# Reading an antibody interface with PurS

The site on archaeal PurS, a subunit of phosphoribosylformylglycinamidine synthase, poses a mixed chemical problem. Nonpolar side chains from helices and a strand lie beside polar asparagines, exposed backbone and a lysine-bearing loop. A binder covering this surface must compensate for the water it strips from polar groups while also fitting the greasy ones.

The binder is an antibody Fv, with its heavy chain (HC) and light chain (LC) each numbered sequentially. All the structures are computed models, and every outcome is a prediction drawn from them, not a measurement.

Target: MKTYIQLMFNSEGAAPSEIKNQLLNMGFKATKGNYDFVFEWGKEKADINELIFFADKVHAALKNCEVLFNIETV

Starting design: VH: QVQLVQSGAEVKKPGSSVKVSCKASGYTLESSIMHWVRQAPGQGLEWMGEIVTVFQKTDYNQRFKGRVTITADESTSTAYMELSSLRSEDTAVYYCARQFYKNGQRHVIWGQGTLVTVSS VL: DIVMTQTPLSLSVTPGQPASISCRSSQSLVDEDDINDLHWYLQKPGQSPQLLIYEASNRASGVPDRFSGSGSGTDFTLKISRVEAEDVGVYYCMQDHQRPYTFGQGTKLEIK

Structure prediction before any mutation:
Amino acid sequence: MKTYIQLMFNSEGAAPSEIKNQLLNMGFKATKGNYDFVFEWGKEKADINELIFFADKVHAALKNCEVLFNIETV
Amino acid sequence: QVQLVQSGAEVKKPGSSVKVSCKASGYTLESSIMHWVRQAPGQGLEWMGEIVTVFQKTDYNQRFKGRVTITADESTSTAYMELSSLRSEDTAVYYCARQFYKNGQRHVIWGQGTLVTVSS
Amino acid sequence: DIVMTQTPLSLSVTPGQPASISCRSSQSLVDEDDINDLHWYLQKPGQSPQLLIYEASNRASGVPDRFSGSGSGTDFTLKISRVEAEDVGVYYCMQDHQRPYTFGQGTKLEIK
């Protein structure tokens, strides 16, 4: 199971390099295509509460960066 | 500069458990990944597992499944690894290693290691 | 999982001479962003491992420029342009491409 994140940077927000470091330190890896980063769960499924907790933590980590993001778990 | 200070050496009997601590001095664990790696005498390095501190998410090497528990307490900047059902083959030096990125560079800081000896 | 194979397993080098260590993985270590998830560590006698090279070719902070890494996919090389006495120890390659993460067997470097 993988979670992908796509970022929309704001020119007045945190630098992309700073956001990259934060995502790498949360266990994400850079990727190509429609998404910018991917998180590998190492398991086939997670319940909805795990996914919400994960999303809340990503939100909290990025809230001061003035960046928009979209996440998708497949 | 962050240093990782591990708990002292331990001598254990087969069938018991050991819990090794790893304290970050200087500052907090922050968003980072804490790994545990062991090295049996005269042998190479073996990855045991990791914890992503932001999510408190653990991943374990399948070879240790069911015997290893990794935790982190951010309030004390301390990570722990507990290995249960100890055997003589578990005699090794156990390392914690903190992985993080800063200024576009990868950093990995290692603790000093903790010798765990399992004998009758 | 991914088996990491180092050659040679032991190396004896005259000071000032070059050294080269090979690491081969059983699967490609290239991630989706074309980054090689291959890292090199040095464990000096009686010490903890230390990071030398990350992502195949980047020197870690404080690592002398006589150390260089190269390669991609399944074949990687660590080179020391001029070996010094402080370079003695065991060199490990390591992959974090796929769990469980794995190390090579190690290459012991000695000065003769």

At the start, HC Val52, Val54, Phe55 and Lys57 cover the nonpolar patch around target Met26 and Phe39. HC Ser31, Ser32 and Tyr101 meet the helix carrying target Asn25, while LC Glu32, Asp34 and Asp37 pair with target Lys2, Lys32 and Lys29, respectively. Each mutant is made from and compared with the incumbent, the best design so far.

## Is binding up, down or flat after HC I33Y + LC D37W?

Down, in the prediction. HC Tyr33 rests against target Gly27, which isoleucine only grazes. LC Trp37 reaches target Leu24 but gives up the salt bridge to Lys29, and the bridge from LC Asp34 to target Lys32 also goes. The added packing probably fails to repay the lost charge pairing.

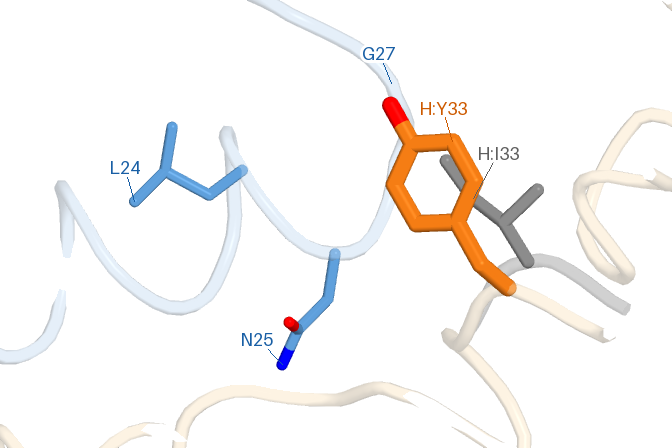
HC I33Y is shown with the old side chain in gray, the new one in orange, and target Leu24, Asn25 and Gly27 in blue. Dashes in these pictures mark polar contacts in a single prediction; the description keeps to bonds found in a majority of the models.

## Does HC V52N + HC V54D + HC G104T + LC D37W make the binder stickier?

No, it is predicted to be far less sticky. The mutant cannot be placed reliably, so its contacts are unknown. Polar groups replace both valines that cover target Met26, and target Lys29 loses its acidic partner. Either change could be costly.

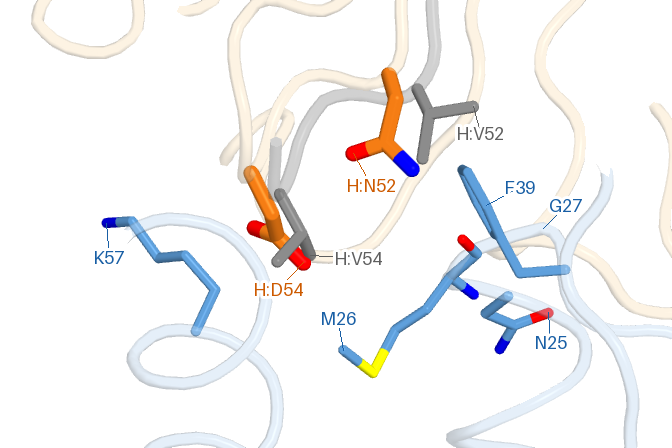
HC V52N + HC V54D is laid onto the incumbent's pose near target Met26, Phe39 and Lys57.

## Is HC E30D + HC S31N likely to improve, impair or maintain binding?

It likely maintains binding, so the starting design stays. HC position 30 has no lasting contact with either acid. HC Asn31 keeps serine's packing against target Asn25 and adds hydrogen bonds to Gln22 and Asn25, which may merely replace bonds to water.

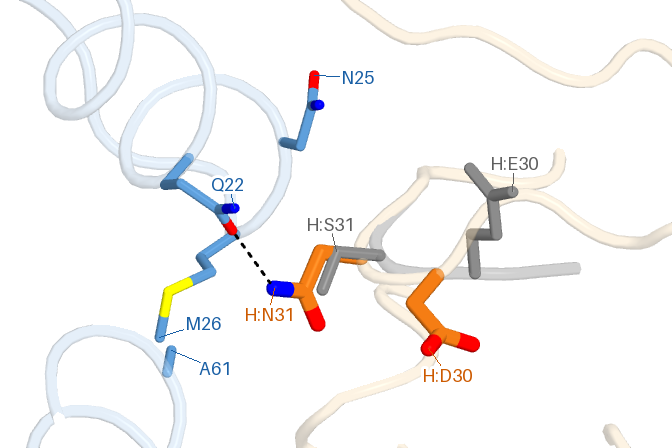
HC E30D + HC S31N appears with target Gln22, Asn25 and Met26.

## Can HC S32T + HC Y101R out-bind the incumbent?

No, it is predicted to fall short. HC Arg101 preserves tyrosine's contacts with target Asn21, Leu24 and Asn25, while HC Thr32 loses serine's backbone hydrogen bond to Asn25. A branched side chain may disturb this loop, though the two substitutions cannot be separated.

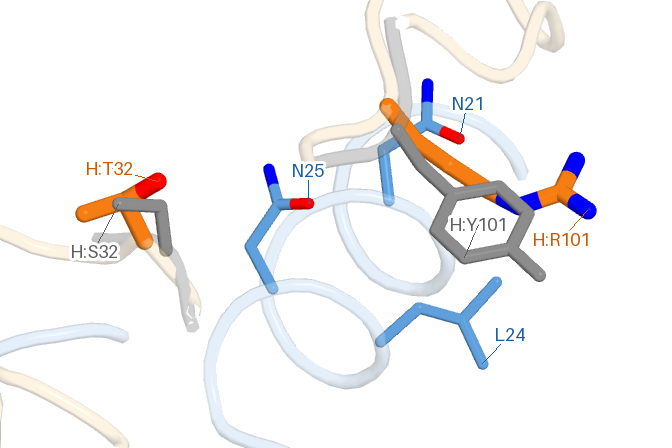
HC S32T + HC Y101R appears with target Asn21, Leu24 and Asn25.

## Up, down or flat: where does HC K57M + LC E32S leave binding?

Flat, as modelled. HC Met57 lies against target Phe39 and Trp41 as lysine does, without the hydrogen bond to the Trp41 backbone. LC Ser32 trades the salt bridge with target Lys2 for a bond to the Ala30 backbone. Neither original charge seems indispensable.

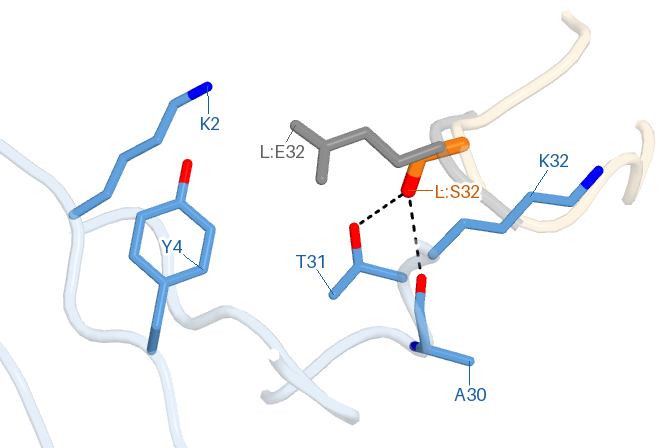
LC E32S is shown with target Lys2, Ala30 and Thr31.

## Does HC S32R + HC F55L make the binder stickier?

No, the model makes it less sticky. HC Arg32 touches target Asn25 but lacks serine's backbone bond. HC Leu55 stays among target Met26, Phe39, Phe54 and Lys57 yet no longer reaches Val58, and HC Val54 slips off target Lys57. Leucine may be too small to fill the ring's place.

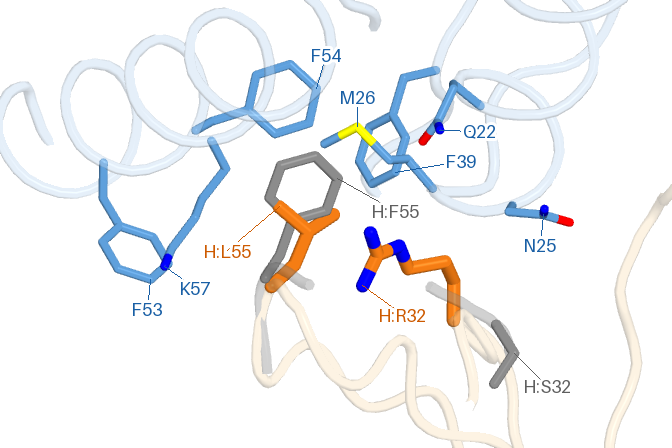
HC S32R + HC F55L appears with target Asn25, Met26, Phe39 and Phe54.

## Should HC Y101W + HC G104N improve, impair or maintain binding?

It is expected to improve binding, and both substitutions enter the incumbent. Like tyrosine, HC Trp101 covers target Asn21 and Leu24 and makes a backbone hydrogen bond to Asn25. HC Asn104 brushes target Ser17 as well as the Asn21 that glycine grazes. Such similar contacts leave the gain unexplained.

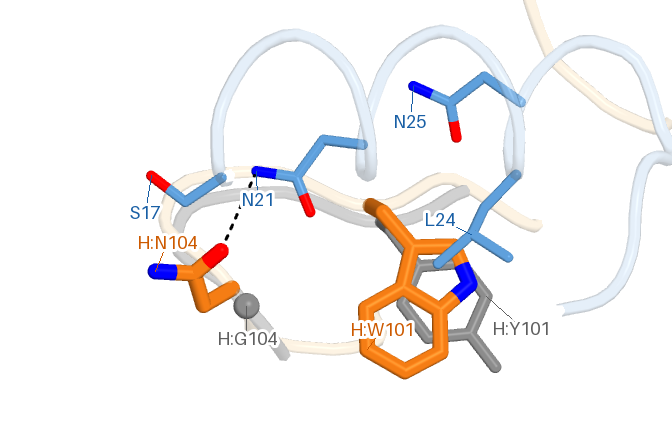
HC Y101W + HC G104N is drawn with target Ser17, Asn21, Leu24 and Asn25.

## Can HC W101Y + LC Y101H out-bind the incumbent?

No, the prediction is a tie. HC Tyr101 keeps tryptophan's contacts, and LC position 101 stays off the target. Elsewhere, LC His97 gains a backbone bond to target Lys29 while LC Glu32 loses its salt bridge. The tie cautions against crediting tryptophan alone for the previous gain.

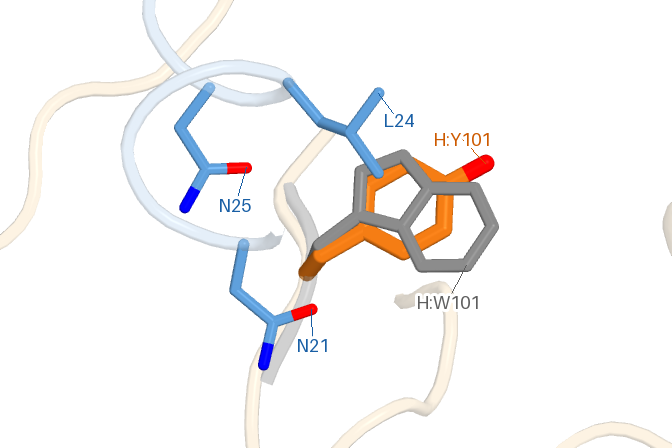
HC W101Y is shown beside target Asn21, Leu24 and Asn25.

## Is binding up, down or flat after HC F55N + HC K57R + LC E32L + LC D33S?

Down, by computation. Of phenylalanine's broad contacts, HC Asn55 retains only target Phe54, and LC Leu32 gives up glutamate's bonds to target Lys2 and Thr31. HC Arg57 and LC Ser33 preserve their predecessors' packing. Uncovering the nonpolar patch is a plausible main cost.

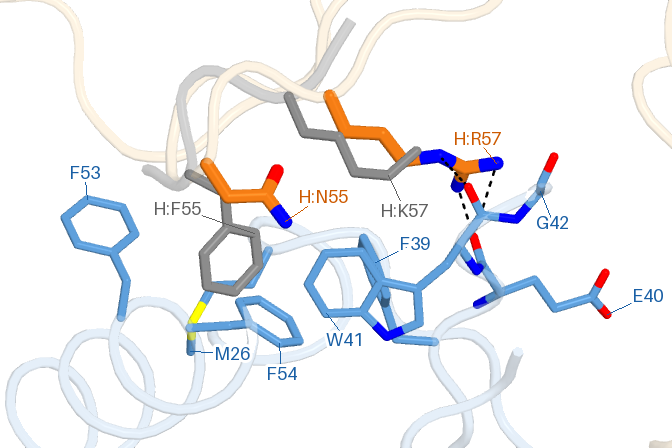
HC F55N + HC K57R appears with target Met26, Phe39, Trp41 and Phe54.

## Does HC N104M + LC D34P make the binder stickier?

No, it is predicted to be less sticky. HC Met104 settles against target Ser17, which asparagine only brushes. LC Pro34 cannot keep the salt bridge to target Lys32, and LC Glu32 exchanges its bridge to target Lys2 for a backbone bond to Lys32. Proline may reshape the loop as well as remove a charge.

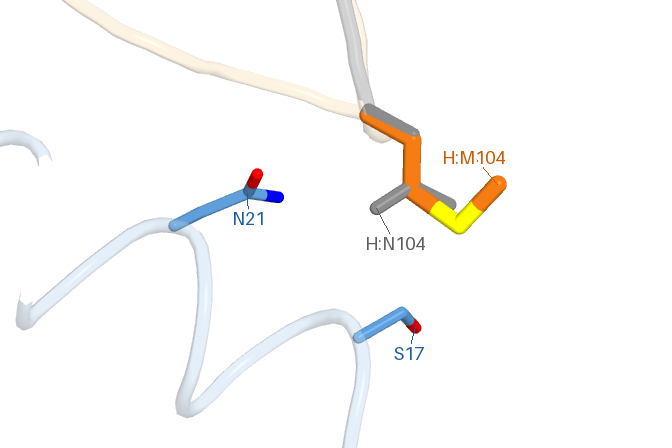
HC N104M is shown with target Ser17 and Asn21.

## Is HC F55L + HC W101H likely to improve, impair or maintain binding?

It likely impairs binding. HC His101 keeps tryptophan's contacts, whereas HC Leu55 again misses target Val58, and HC Val54 loses target Met26. Suspicion falls on the leucine, although both of its appearances include a second substitution.

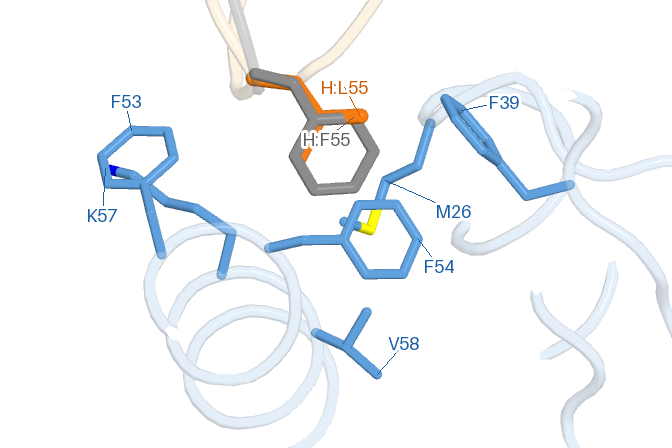
HC F55L is drawn among target Met26, Phe39, Phe54 and Val58.

## Can HC K57I + LC D33G out-bind the incumbent?

Yes, in the model it can, and both substitutions carry forward. HC Ile57 gives up lysine's hydrogen bond but adds target Phe54 to its contacts with Phe39 and Trp41. LC Gly33 replaces packing against target Ala30 with a bond between backbones, perhaps through glycine's flexibility. HC Val52, HC Phe55 and LC Glu32 also pick up target Phe39, Phe28 and Tyr4, respectively. Either substitution could drive the gain.

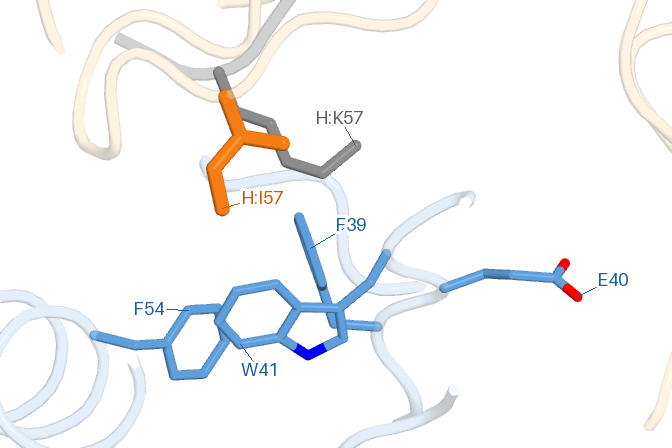
HC K57I appears with target Phe39, Trp41 and Phe54.

## Up, down or flat: where does HC S31N + HC S32P + HC I57K + LC R99I leave binding?

Down, as predicted. HC Asn31 changes little, but HC Pro32 loses the backbone bond to target Asn25, possibly because its ring constrains the loop. HC Lys57 regains its bond to target Trp41 while releasing Phe54, and neighbouring packing thins. LC Ile99 drops arginine's bond to the target Glu40 backbone. The blame may be shared.

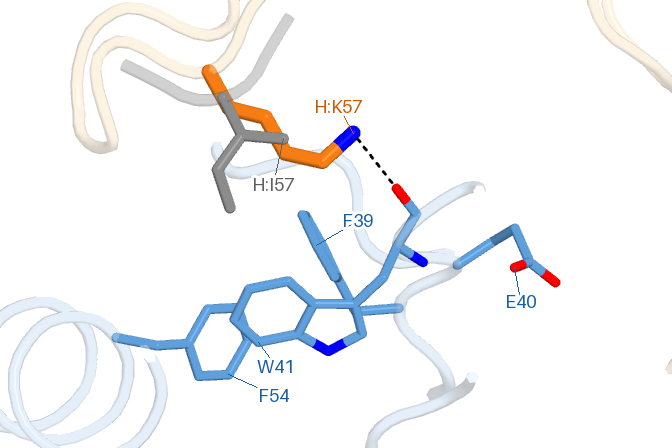
HC I57K is shown with target Phe39, Glu40, Trp41 and Phe54.

## Does HC F55W + LC D34Y make the binder stickier?

No, it is computed to be far less sticky. HC Trp55 adds a hydrogen bond to the target Met26 backbone but loses Phe28, and HC Val52, Val54 and Ile57 all shed packing. The larger ring may crowd its neighbours. LC Tyr34 still touches target Lys32 but forms no salt bridge, so both regions probably suffer.

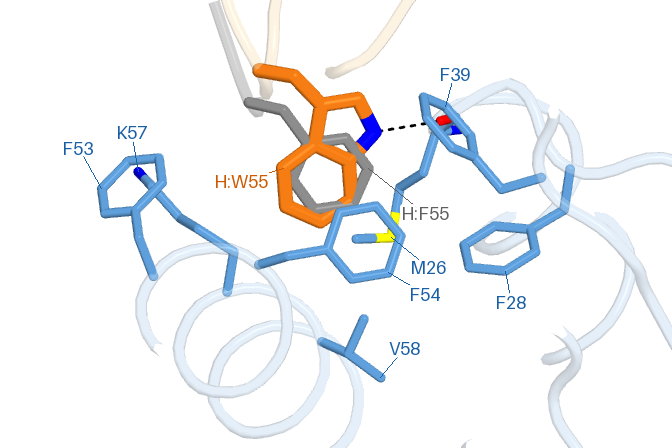
HC F55W is drawn among target Met26, Phe28, Phe39 and Phe54.

## Should HC W101D + LC H97W improve, impair or maintain binding?

It is expected to maintain binding, leaving the incumbent in place. HC Asp101 loses target Asn21 but keeps Leu24 and the backbone bond to Asn25. LC Trp97, like histidine, only skims target Lys29, while LC Asp96 gains a salt bridge to that lysine. Either the ring at HC position 101 matters little or the new bridge compensates.

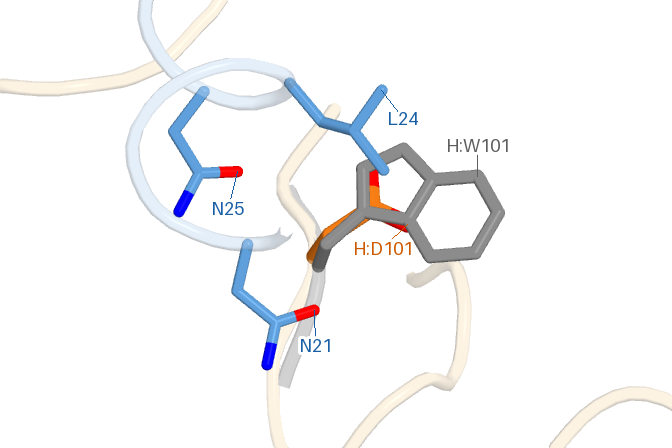
HC W101D appears beside target Asn21, Leu24 and Asn25.

## Can HC S31N + HC M34S + HC K102I + LC R99V out-bind the incumbent?

No, it ties in the model. HC Asn31 makes fuller contact with target Asn25, HC position 34 stays clear of the target, and HC position 102 still only grazes target Asn21. LC Val99 loses the bond to target Glu40, which suggests that this bond is dispensable.

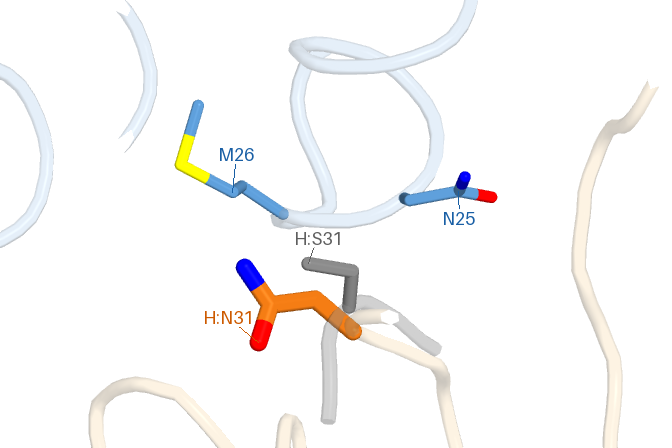
HC S31N is shown with target Asn25 and Met26.

## Is binding up, down or flat after HC S31N + HC M34D + HC V52I + HC I57K?

Up, in the prediction, and this mutant becomes the incumbent. HC Asn31 gains packing and a backbone bond with target Asn25 as HC Ser32 loses its own bond. HC Ile52 meets target Met26 and Phe39, as valine does, perhaps filling the space better. HC Lys57 trades target Phe54 for the Trp41 backbone bond, and HC Asp34 makes no lasting contact. These contacts do not single out a cause.

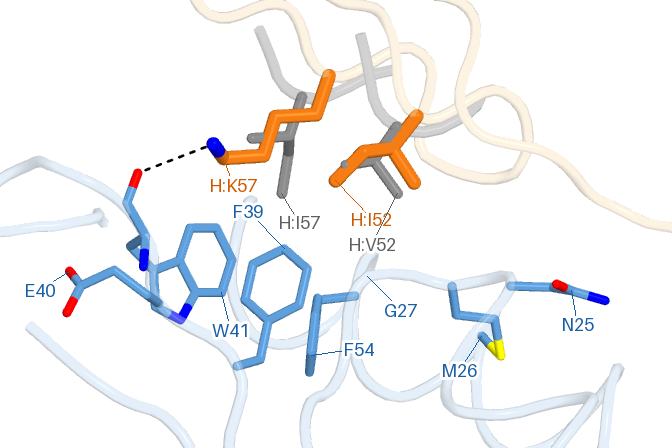
HC V52I + HC I57K appears with target Met26, Phe39, Trp41 and Phe54.

## Does HC W101V + LC G33E + LC D34Y + LC D37W make the binder stickier?

No, it is predicted to be far less sticky. HC Val101 retains tryptophan's contacts, and LC Glu33 swaps the backbone bond with target Ala30 for a bond to Lys32. LC Tyr34 and Trp37 abandon the salt bridges to target Lys32 and Lys29, and LC Glu32 loses its bridge to target Lys2. Losing these charge pairs together is the likeliest explanation.

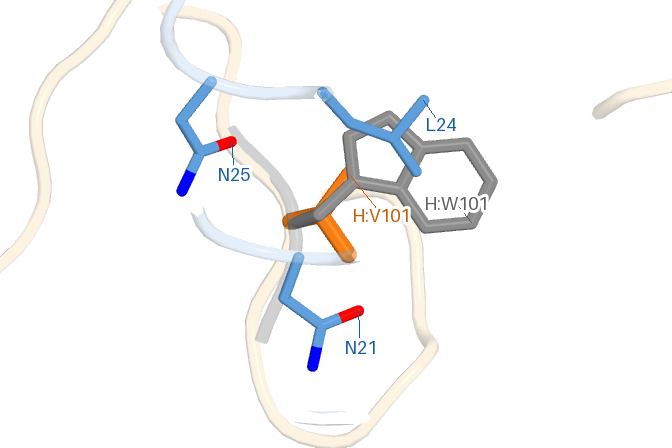
HC W101V is drawn with target Asn21, Leu24 and Asn25.

## What PurS asks of a binder

The best design overall carries HC S31N + HC M34D + HC V52I + HC Y101W + HC G104N + LC D33G, with HC position 57 back at lysine. Its interface is modelled with confidence, and its predicted binding is far better than that of the start.

Final design: VH: QVQLVQSGAEVKKPGSSVKVSCKASGYTLENSIDHWVRQAPGQGLEWMGEIITVFQKTDYNQRFKGRVTITADESTSTAYMELSSLRSEDTAVYYCARQFWKNNQRHVIWGQGTLVTVSS VL: DIVMTQTPLSLSVTPGQPASISCRSSQSLVDEGDINDLHWYLQKPGQSPQLLIYEASNRASGVPDRFSGSGSGTDFTLKISRVEAEDVGVYYCMQDHQRPYTFGQGTKLEIK

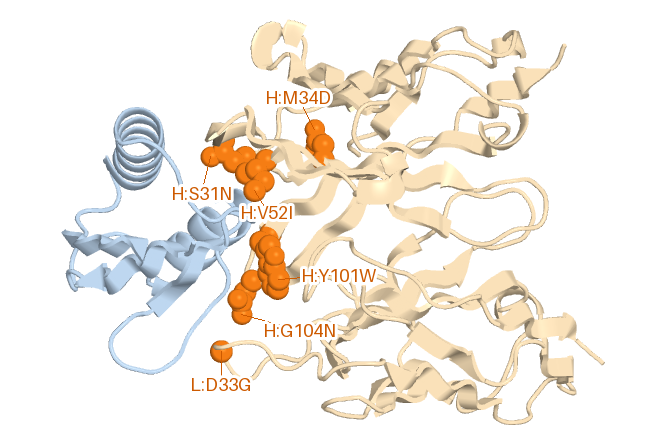
The whole final complex shows the target in pale blue and the binder in pale orange, with side chains that differ from the start as orange spheres.

The predictions favor a closely fitted nonpolar cluster over target Met26, Phe39, Phe54 and Val58. That means phenylalanine at HC position 55, flanked by aliphatic residues such as Ile52 and Val54. HC position 57 accepts lysine, methionine or isoleucine, each offering hydrocarbon to target Phe39 and Trp41.

Opposite the lysine-bearing loop, they favor LC Asp34 and Asp37, paired with target Lys32 and Lys29. Glycine suits LC position 33, while the charge of LC Glu32 appears less important. Along the helix, backbone hydrogen bonding to target Asn25 recurs, and HC position 101 can supply it with quite different side chains.

Avoid shrinking, enlarging or polarizing HC Phe55, putting polar residues at HC positions 52 and 54, or replacing LC Asp34 or Asp37 with bulky or rigid neutral residues. Keep HC Ser32 as well, since every mutant replacing it is predicted to bind worse, even though the best design does without its backbone bond. Because all the substitutions come in groups, these preferences are inferences from recurring patterns.